User: The target is a putative nucleotidyltransferase from Clostridiaceae.

Target sequence: MQDYVLNEIKEIAIKYEVEKVVLFGSRARGDHSETSDYDIAIFEKDLSLISKTLLCSDIEEIHTLKKIDVVFVNKDLNDKVMENIKNEGVVIYEQARNQTD

Starting binder sequence: SNEYEQAKIEALMIIARGYLKEGYSKKQIKKPFEEISDDDLKEIAEDEGLDFKIALEAKKEIVNQ

Predicted starting complex, target first:
């Protein structure tokens, strides 16, 4: 991974033990500009509200002027947003699954 | 809704930034949320342009977990 912002997001994902991080939107499609936002989907199961808040705080501390838009994927996520993630998303981080599955 | 959840996170993040400036660590950040009165929370919400009902619901969720 050669994008500084995405590398920083990966490190944060490891810290908070999220299940998966997906880049979507224009940067995932490849039709972005250098100034385009980062659209980030976070898949997690059991993060508390305060943990989600601190995760977002850590993302805001990344040394960049670019906007990073974060969504947490759950059952109530808008169907159009979920389709965009599925159709164009690029997985930038995913936990190794337990071998005892 | 997801938009409502995002609004709660945004409100908490703005308020937490204030607590971090006061000297709370991220590891201890839940404590001032548990201790803040409803009246003080309302004042912060008004000062920051936040919806007080959303901020209050977010605080209640943290306290009741």
């Amino acid at each position: 991974m050669q994008d500084y912002v995405l590398n920083e997001i990966k490190e944060i994902a490891i810290k908070y033990e999220v299940e998966k991080v997906v880049l979507f939107g224009s940067r995932a499609r490849g039709d972005h500009s250098e100034t385009s936002d980062y659209d980030i989907a976070i898949f997690e199961k059991d993060l508390s509200l305060i943990s989600k808040t601190l995760l977002c705080s850590d993302i805001e501390e990344i040394h960049t002027l670019k906007k990073i838009d974060v969504v947490f994927v759950n059952k109530d996520l808008n169907d159009k947003v979920m389709e965009n993630i599925k159709n164009e998303g690029v997985v930038i981080y995913e936990q190794a699954r337990n071998q005892t599955d | 809704s997801n938009e409502y959840e995002q609004a709660k996170i945004e409100a908490l993040m703005i308020i937490a930034r204030g607590y971090l400036k006061e000297g709370y660590s991220k590891k201890q950040i839940k404590k001032p949320f548990e201790e803040i009165s409803d009246d003080d929370l309302k004042e912060i919400a008004e000062d920051e342009g936040l919806d007080f009902k959303i901020a209050l619901e977010a605080k209640k969720e943290i306290v009741n977990q």

All structures and binding outcomes here are computed predictions, not experimental measurements.

What's the likely effect of Glu10Lys + Met13Phe?

Model: Likely a large loss in binding. Both positions lie in the binder's first helix, where Glu10 has no steady contact with the target and Met13 rests against target Cys56, Ser57 and Glu60. The variant has no reliable predicted pose. A rigid aromatic ring may fit poorly against that target helix, but the charge reversal at position 10 could also contribute. The starting design remains the incumbent, the best so far.

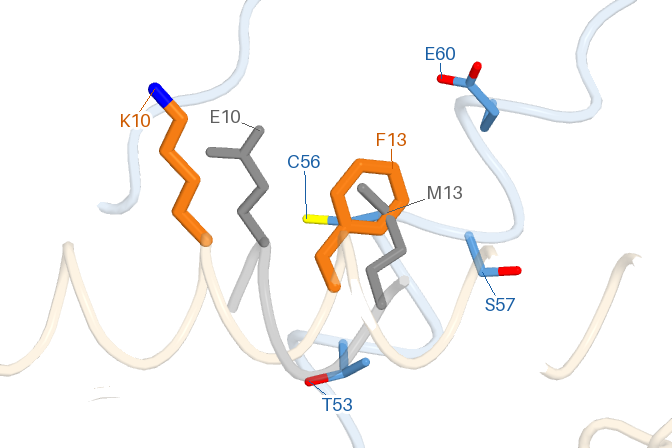
Glu10Lys + Met13Phe near target Thr53, Cys56, Ser57 and Glu60, with old side chains gray, new ones orange and target residues blue. Only one of the repeated predictions is pictured each time, with dashes for its possible hydrogen bonds; the text counts only contacts that most of the models share.

User: Is Met13Val bad news for binding?

Model: No, it's predicted to be very good news, and the variant becomes the incumbent. Val13 keeps methionine's contacts with target Cys56 and Ser57 and exchanges Glu60 for Thr53. Binder Arg17 gains a hydrogen bond to the backbone of target Ser57 and a salt bridge with target Glu61, while binder Ile62 reaches target Leu49. A compact hydrophobic side chain may let the helices settle together more snugly.

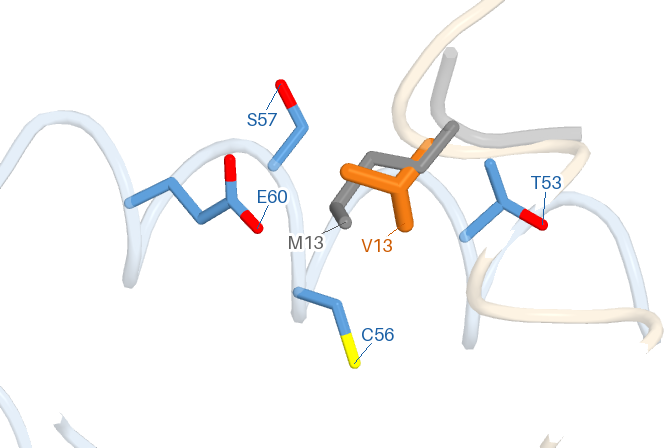
Met13Val with target Thr53, Cys56, Ser57 and Glu60.

User: Does Gln6Met + Ile9Arg give the target a stronger partner than the incumbent?

Model: No, a much weaker one is predicted, with no dependable pose. In the first helix, binder Gln6 only grazes the target strand at Val70, Val71 and Phe72, while Ile9 nestles among target Leu49, Lys52, Cys56 and Phe72. Arginine would bring a positive charge into that largely hydrophobic patch, beside a lysine. That is a plausible cause, though this step cannot separate the mutations.

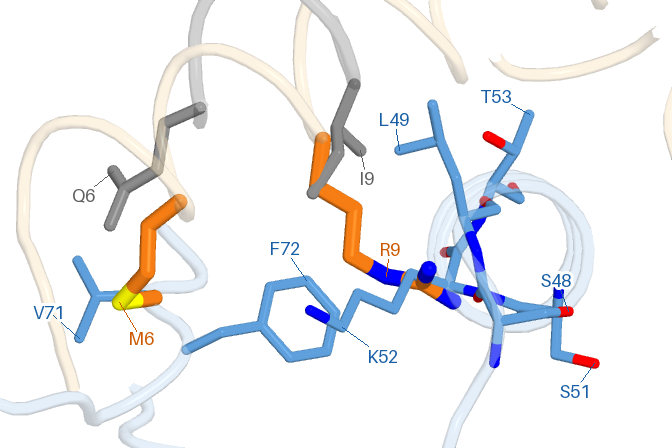
Gln6Met + Ile9Arg laid onto the earlier design's pose, with target Leu49, Lys52, Thr53, Val71 and Phe72.

User: For binding to the target, is Ala16Gln an upgrade or a downgrade?

Model: A large predicted downgrade. Binder Ala16, in the first helix, brushes target Thr53, and glutamine makes only glancing contact with Thr53, Leu54 and Ser57. Binder Asn2 and Lys30 gain contacts with target Asn74 and Ile50, respectively. However, binder Val13 loses target Ser57, and Arg17 loses its bonds to target Ser57 and Glu61. In this variant, the longer side chain seems to disturb its neighbors without finding a firm partner.

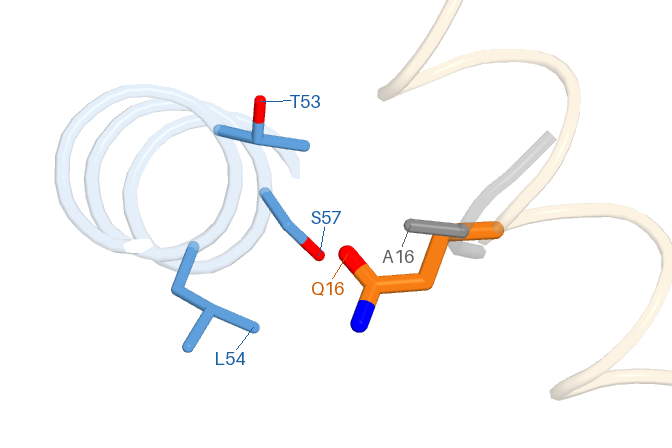
Ala16Gln with target Thr53, Leu54 and Ser57.

User: Is the binder worse than the incumbent after Glu61Tyr?

Model: Yes, it is expected to bind far worse. The binder's Glu61, in its fourth helix, lies against target Leu49. Tyrosine might seem a good partner for leucine, yet no convincing pose emerges. The ring may be too bulky, or the negative charge may matter; the contacts don't settle it.

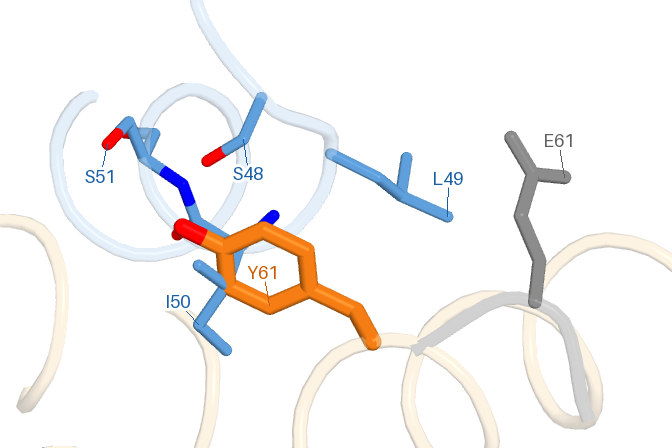
Binder Glu61Tyr laid onto the earlier design's pose, with target Ser48, Leu49, Ile50 and Ser51.

User: What's the likely effect of Lys26Val?

Model: Likely a large loss in binding. From the second helix, binder Lys26 lies along target Leu54 and forms a salt bridge with Asp58, though it also sits near the like charge of target Lys15. With valine the pose shifts, and position 26 instead touches target Tyr16 and makes a backbone hydrogen bond to Ser51. Binder Leu12 and Ala16 find new hydrophobic contacts, but Asn2 loses its hold on target Phe72, Asn74 and Leu77. The salt bridge probably helps keep the binder in register.

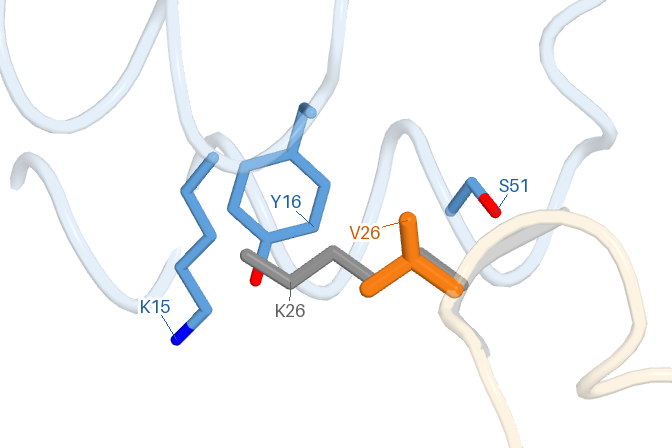
Lys26Val, with the old binder laid onto the new pose, and target Lys15, Tyr16 and Ser51.

User: Is Gln6Met alone bad news for binding?

Model: No, it's predicted to be neither good nor bad. Where glutamine skims the target strand, methionine settles against target Phe72, but binder Asn2 loses its hydrogen bond to target Asn74. The gain and loss may cancel, and the incumbent stays.

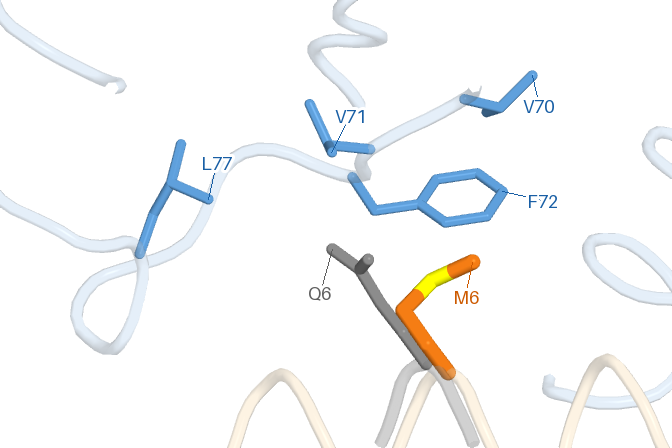
Gln6Met with target Val70, Val71, Phe72 and Leu77.

User: Does Val13Lys + Arg17Lys give the target a stronger partner?

Model: No, the prediction is a much weaker one that finds no trustworthy pose. Binder Val13 fits against target Thr53, Cys56 and Ser57, while Arg17 bonds to the Ser57 backbone and forms salt bridges with target Glu60 and Glu61. Lysine is long and charged for valine's place, and at position 17 it keeps the charge but lacks arginine's broad hydrogen-bonding group. Either could account for the loss.

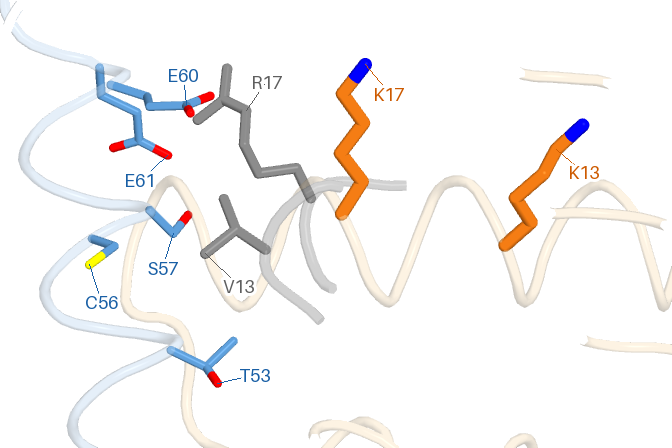
Val13Lys + Arg17Lys laid onto the earlier design's pose, with target Thr53, Cys56, Ser57, Glu60 and Glu61.

User: Is Glu61Asp + Gln65His an upgrade or a downgrade?

Model: A large downgrade in predicted binding. Binder Asp61 still touches target Leu49, as glutamate does. Gln65, the binder's last residue, contacts target Ser48 and Leu49 and hydrogen-bonds to the Leu49 backbone, whereas histidine makes no lasting contact. Binder Asn2 gains a contact with target Asn74, and Val13 loses target Ser57. Releasing the tail may be costly, but the shorter acid cannot be cleared.

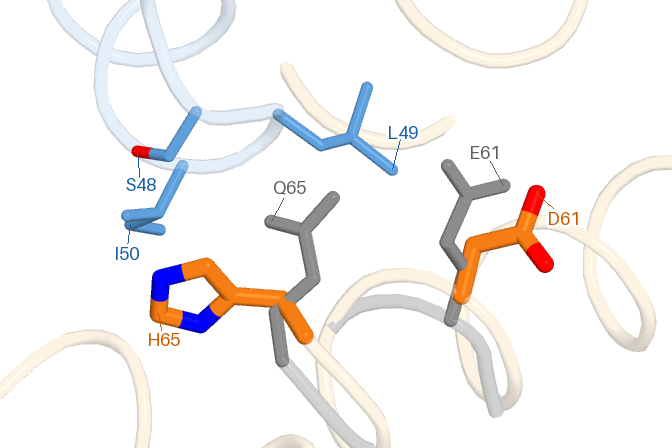
Binder Glu61Asp + Gln65His with target Ser48, Leu49 and Ile50.

User: Is the binder worse after Ile9Arg alone?

Model: Yes, it is predicted to bind far worse. Isoleucine's fit among target Leu49, Lys52, Cys56 and Phe72 gives way to no reliable pose at all. This mutation is therefore enough to explain the loss with Gln6Met + Ile9Arg, and it suggests that the patch needs an uncharged, hydrophobic side chain.

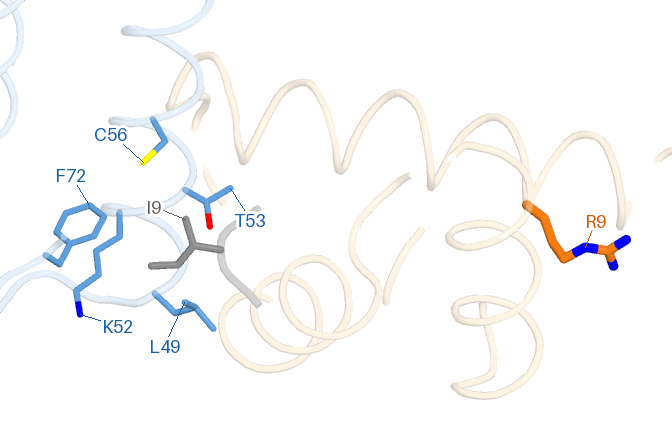
Ile9Arg laid onto the earlier design's pose, with target Leu49, Lys52, Thr53, Cys56 and Phe72.

User: What's the likely effect of Arg17Tyr?

Model: Likely a large loss in binding, with the binder's placement left uncertain. Arg17 reaches from the first helix to the Ser57 backbone and the acidic Glu60 and Glu61 of the target. Tyrosine can donate a hydrogen bond but cannot form salt bridges, so it probably leaves those acids without a suitable partner.

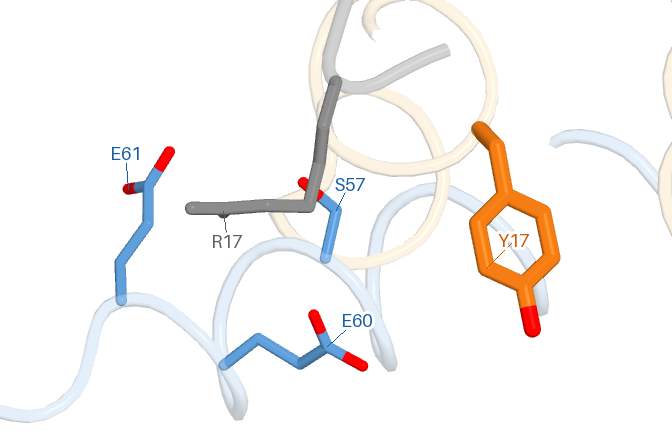
Arg17Tyr laid onto the earlier design's pose, with target Ser57, Glu60 and Glu61.

User: Is Phe33Asn + Glu61Asp bad news for binding?

Model: Yes, it's predicted to be very bad news, and no clear pose emerges. Binder Phe33, in the second helix, covers target Ile50, and binder Glu61 touches target Leu49. A small polar asparagine would give up hydrophobic contact and might loosen the binder's fold. But Glu61Asp appears in both this losing pair and the earlier one, so the blame cannot be assigned.

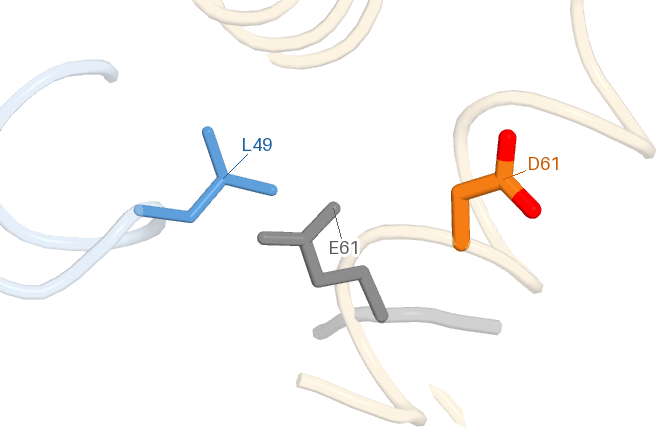
Binder Glu61Asp, from Phe33Asn + Glu61Asp, laid onto the earlier design's pose with target Leu49.

User: Does Glu5Ala + Gln65Gly give the target a stronger partner?

Model: No, a weaker one is expected, though the drop is smaller than the preceding losses. Binder Glu5, in the first helix, lightly touches target Leu49 and Lys52, and Gln65 holds target Ser48 and Leu49. Neither replacement keeps a steady contact. Losing the tail's hydrogen bond or the negative charge near Lys52 could each play a part.

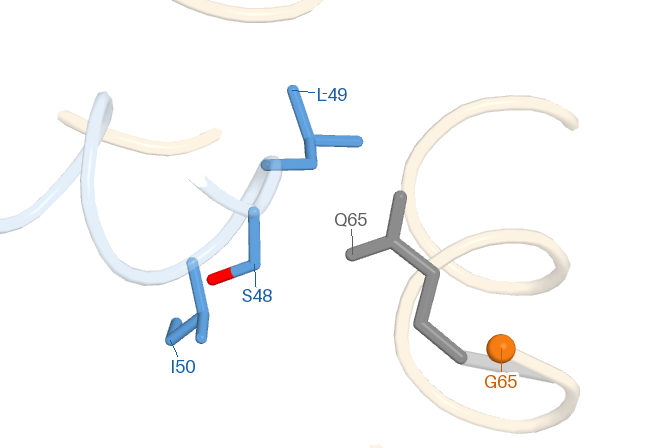
Gln65Gly, from Glu5Ala + Gln65Gly, with target Ser48, Leu49 and Ile50.

User: Is Val13Lys + Ile29Glu an upgrade or a downgrade?

Model: A large predicted downgrade, without a credible pose. Binder Val13 sits against target Thr53, Cys56 and Ser57, and Ile29, in the second helix, against target Ile50 and Leu54. Both mutations put a charge where a hydrophobic side chain meets the target. Burying charges is probably costly, although neither mutation is examined alone.

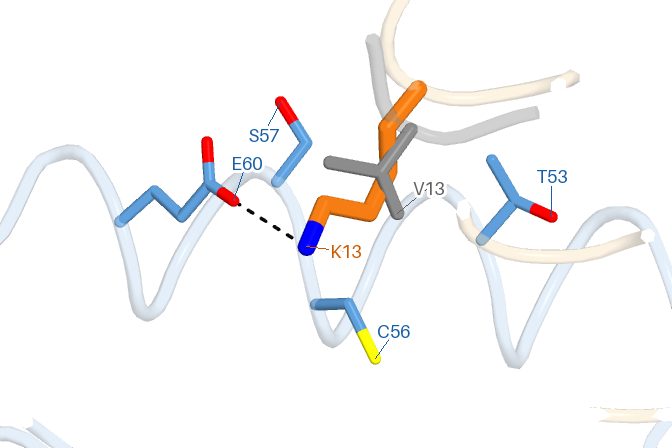
Val13Lys, from Val13Lys + Ile29Glu, with target Thr53, Cys56, Ser57 and Glu60.

User: Is the binder worse after Ala16Gln + Pro32Lys?

Model: No, it is predicted to bind better, and it becomes the incumbent. Where alanine only brushes target Thr53, Gln16 now hydrogen-bonds to target Ser57. Binder Lys26 also bonds to Ser57, and Asn2 and Lys30 gain contacts with target Asn74 and Ile50. In exchange, binder Ile9 loses target Cys56, and Val13 and Arg17 lose Ser57.

Neither proline nor lysine at position 32 has steady contact with the target, yet Ala16Gln alone is a large predicted loss. Removing a proline from the second helix may change its shape enough to accommodate the glutamine. Whether Pro32Lys would help by itself is unknown.

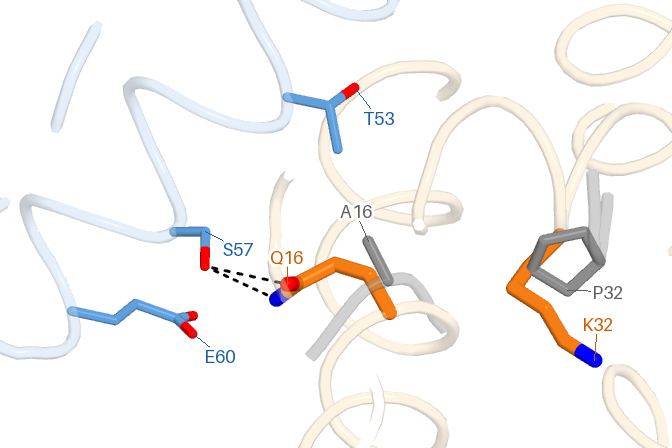
Ala16Gln + Pro32Lys with target Thr53, Ser57 and Glu60.

User: What's the likely effect of Ser1Arg?

Model: Likely a loss in binding. Ser1, at the binder's tip, grazes target Asp76, but arginine forms no steady contact despite its complementary charge. Binder Glu5 gains a salt bridge with target Lys52, while Asn2 loses its hydrogen bonds to target Asn74 and the Phe72 backbone. Dislodging Asn2 probably outweighs the gain, and the incumbent stays.

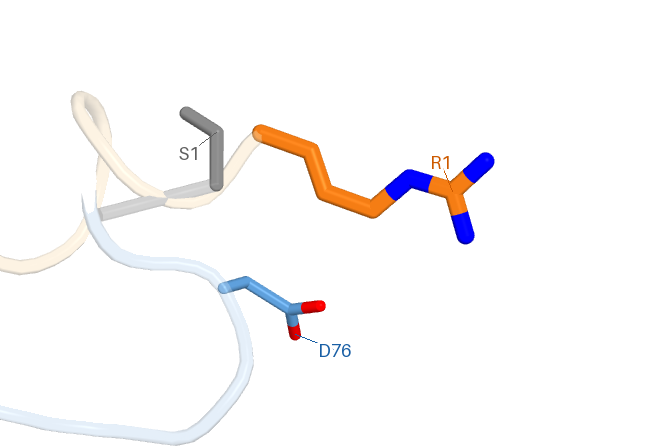
Ser1Arg with target Asp76.

User: Which design is best overall, and what does this target want from a binder?

Model: The best carries Met13Val + Ala16Gln + Pro32Lys. It is predicted to bind far better than the starting design, with a confidently modelled interface.

Final sequence: SNEYEQAKIEALVIIQRGYLKEGYSKKQIKKKFEEISDDDLKEIAEDEGLDFKIALEAKKEIVNQ

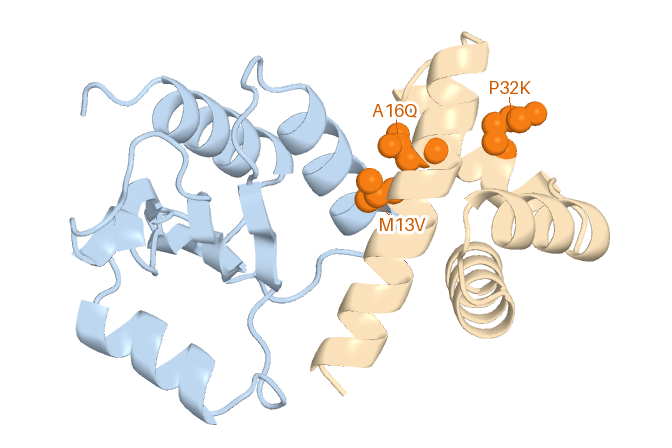
The whole final complex, with the target pale blue, the binder pale orange and side chains that differ from the start as orange spheres.

The predictions favor hydrophobic side chains at the center of the interface: binder Ile9 against target Lys52 and Phe72, and a compact Val13 against target Thr53. Binder Leu12, Ile29, Phe33 and Ile62 cover target Leu49, Ile50, Thr53 and Leu54, though their individual contributions are not isolated.

Around that center, they favor long, positive side chains facing the target's acids, with binder Arg17 at target Glu60 and Lys26 at target Asp58 and Glu61. Binder Gln16 adds a hydrogen bond to target Ser57, but is favored only alongside Pro32Lys. At the ends, they favor keeping binder Asn2 bonded to target Phe72 and Asn74, and binder Glu61 and Gln65 beside target Leu49 and Ser48. Position 6 accepts glutamine or methionine.

They disfavor arginine at binder positions 1 and 9, tyrosine at 17 or 61, and valine at 26. Charges at 13 or 29, phenylalanine at 13 and asparagine at 33 also look risky, though that evidence comes only from paired mutations.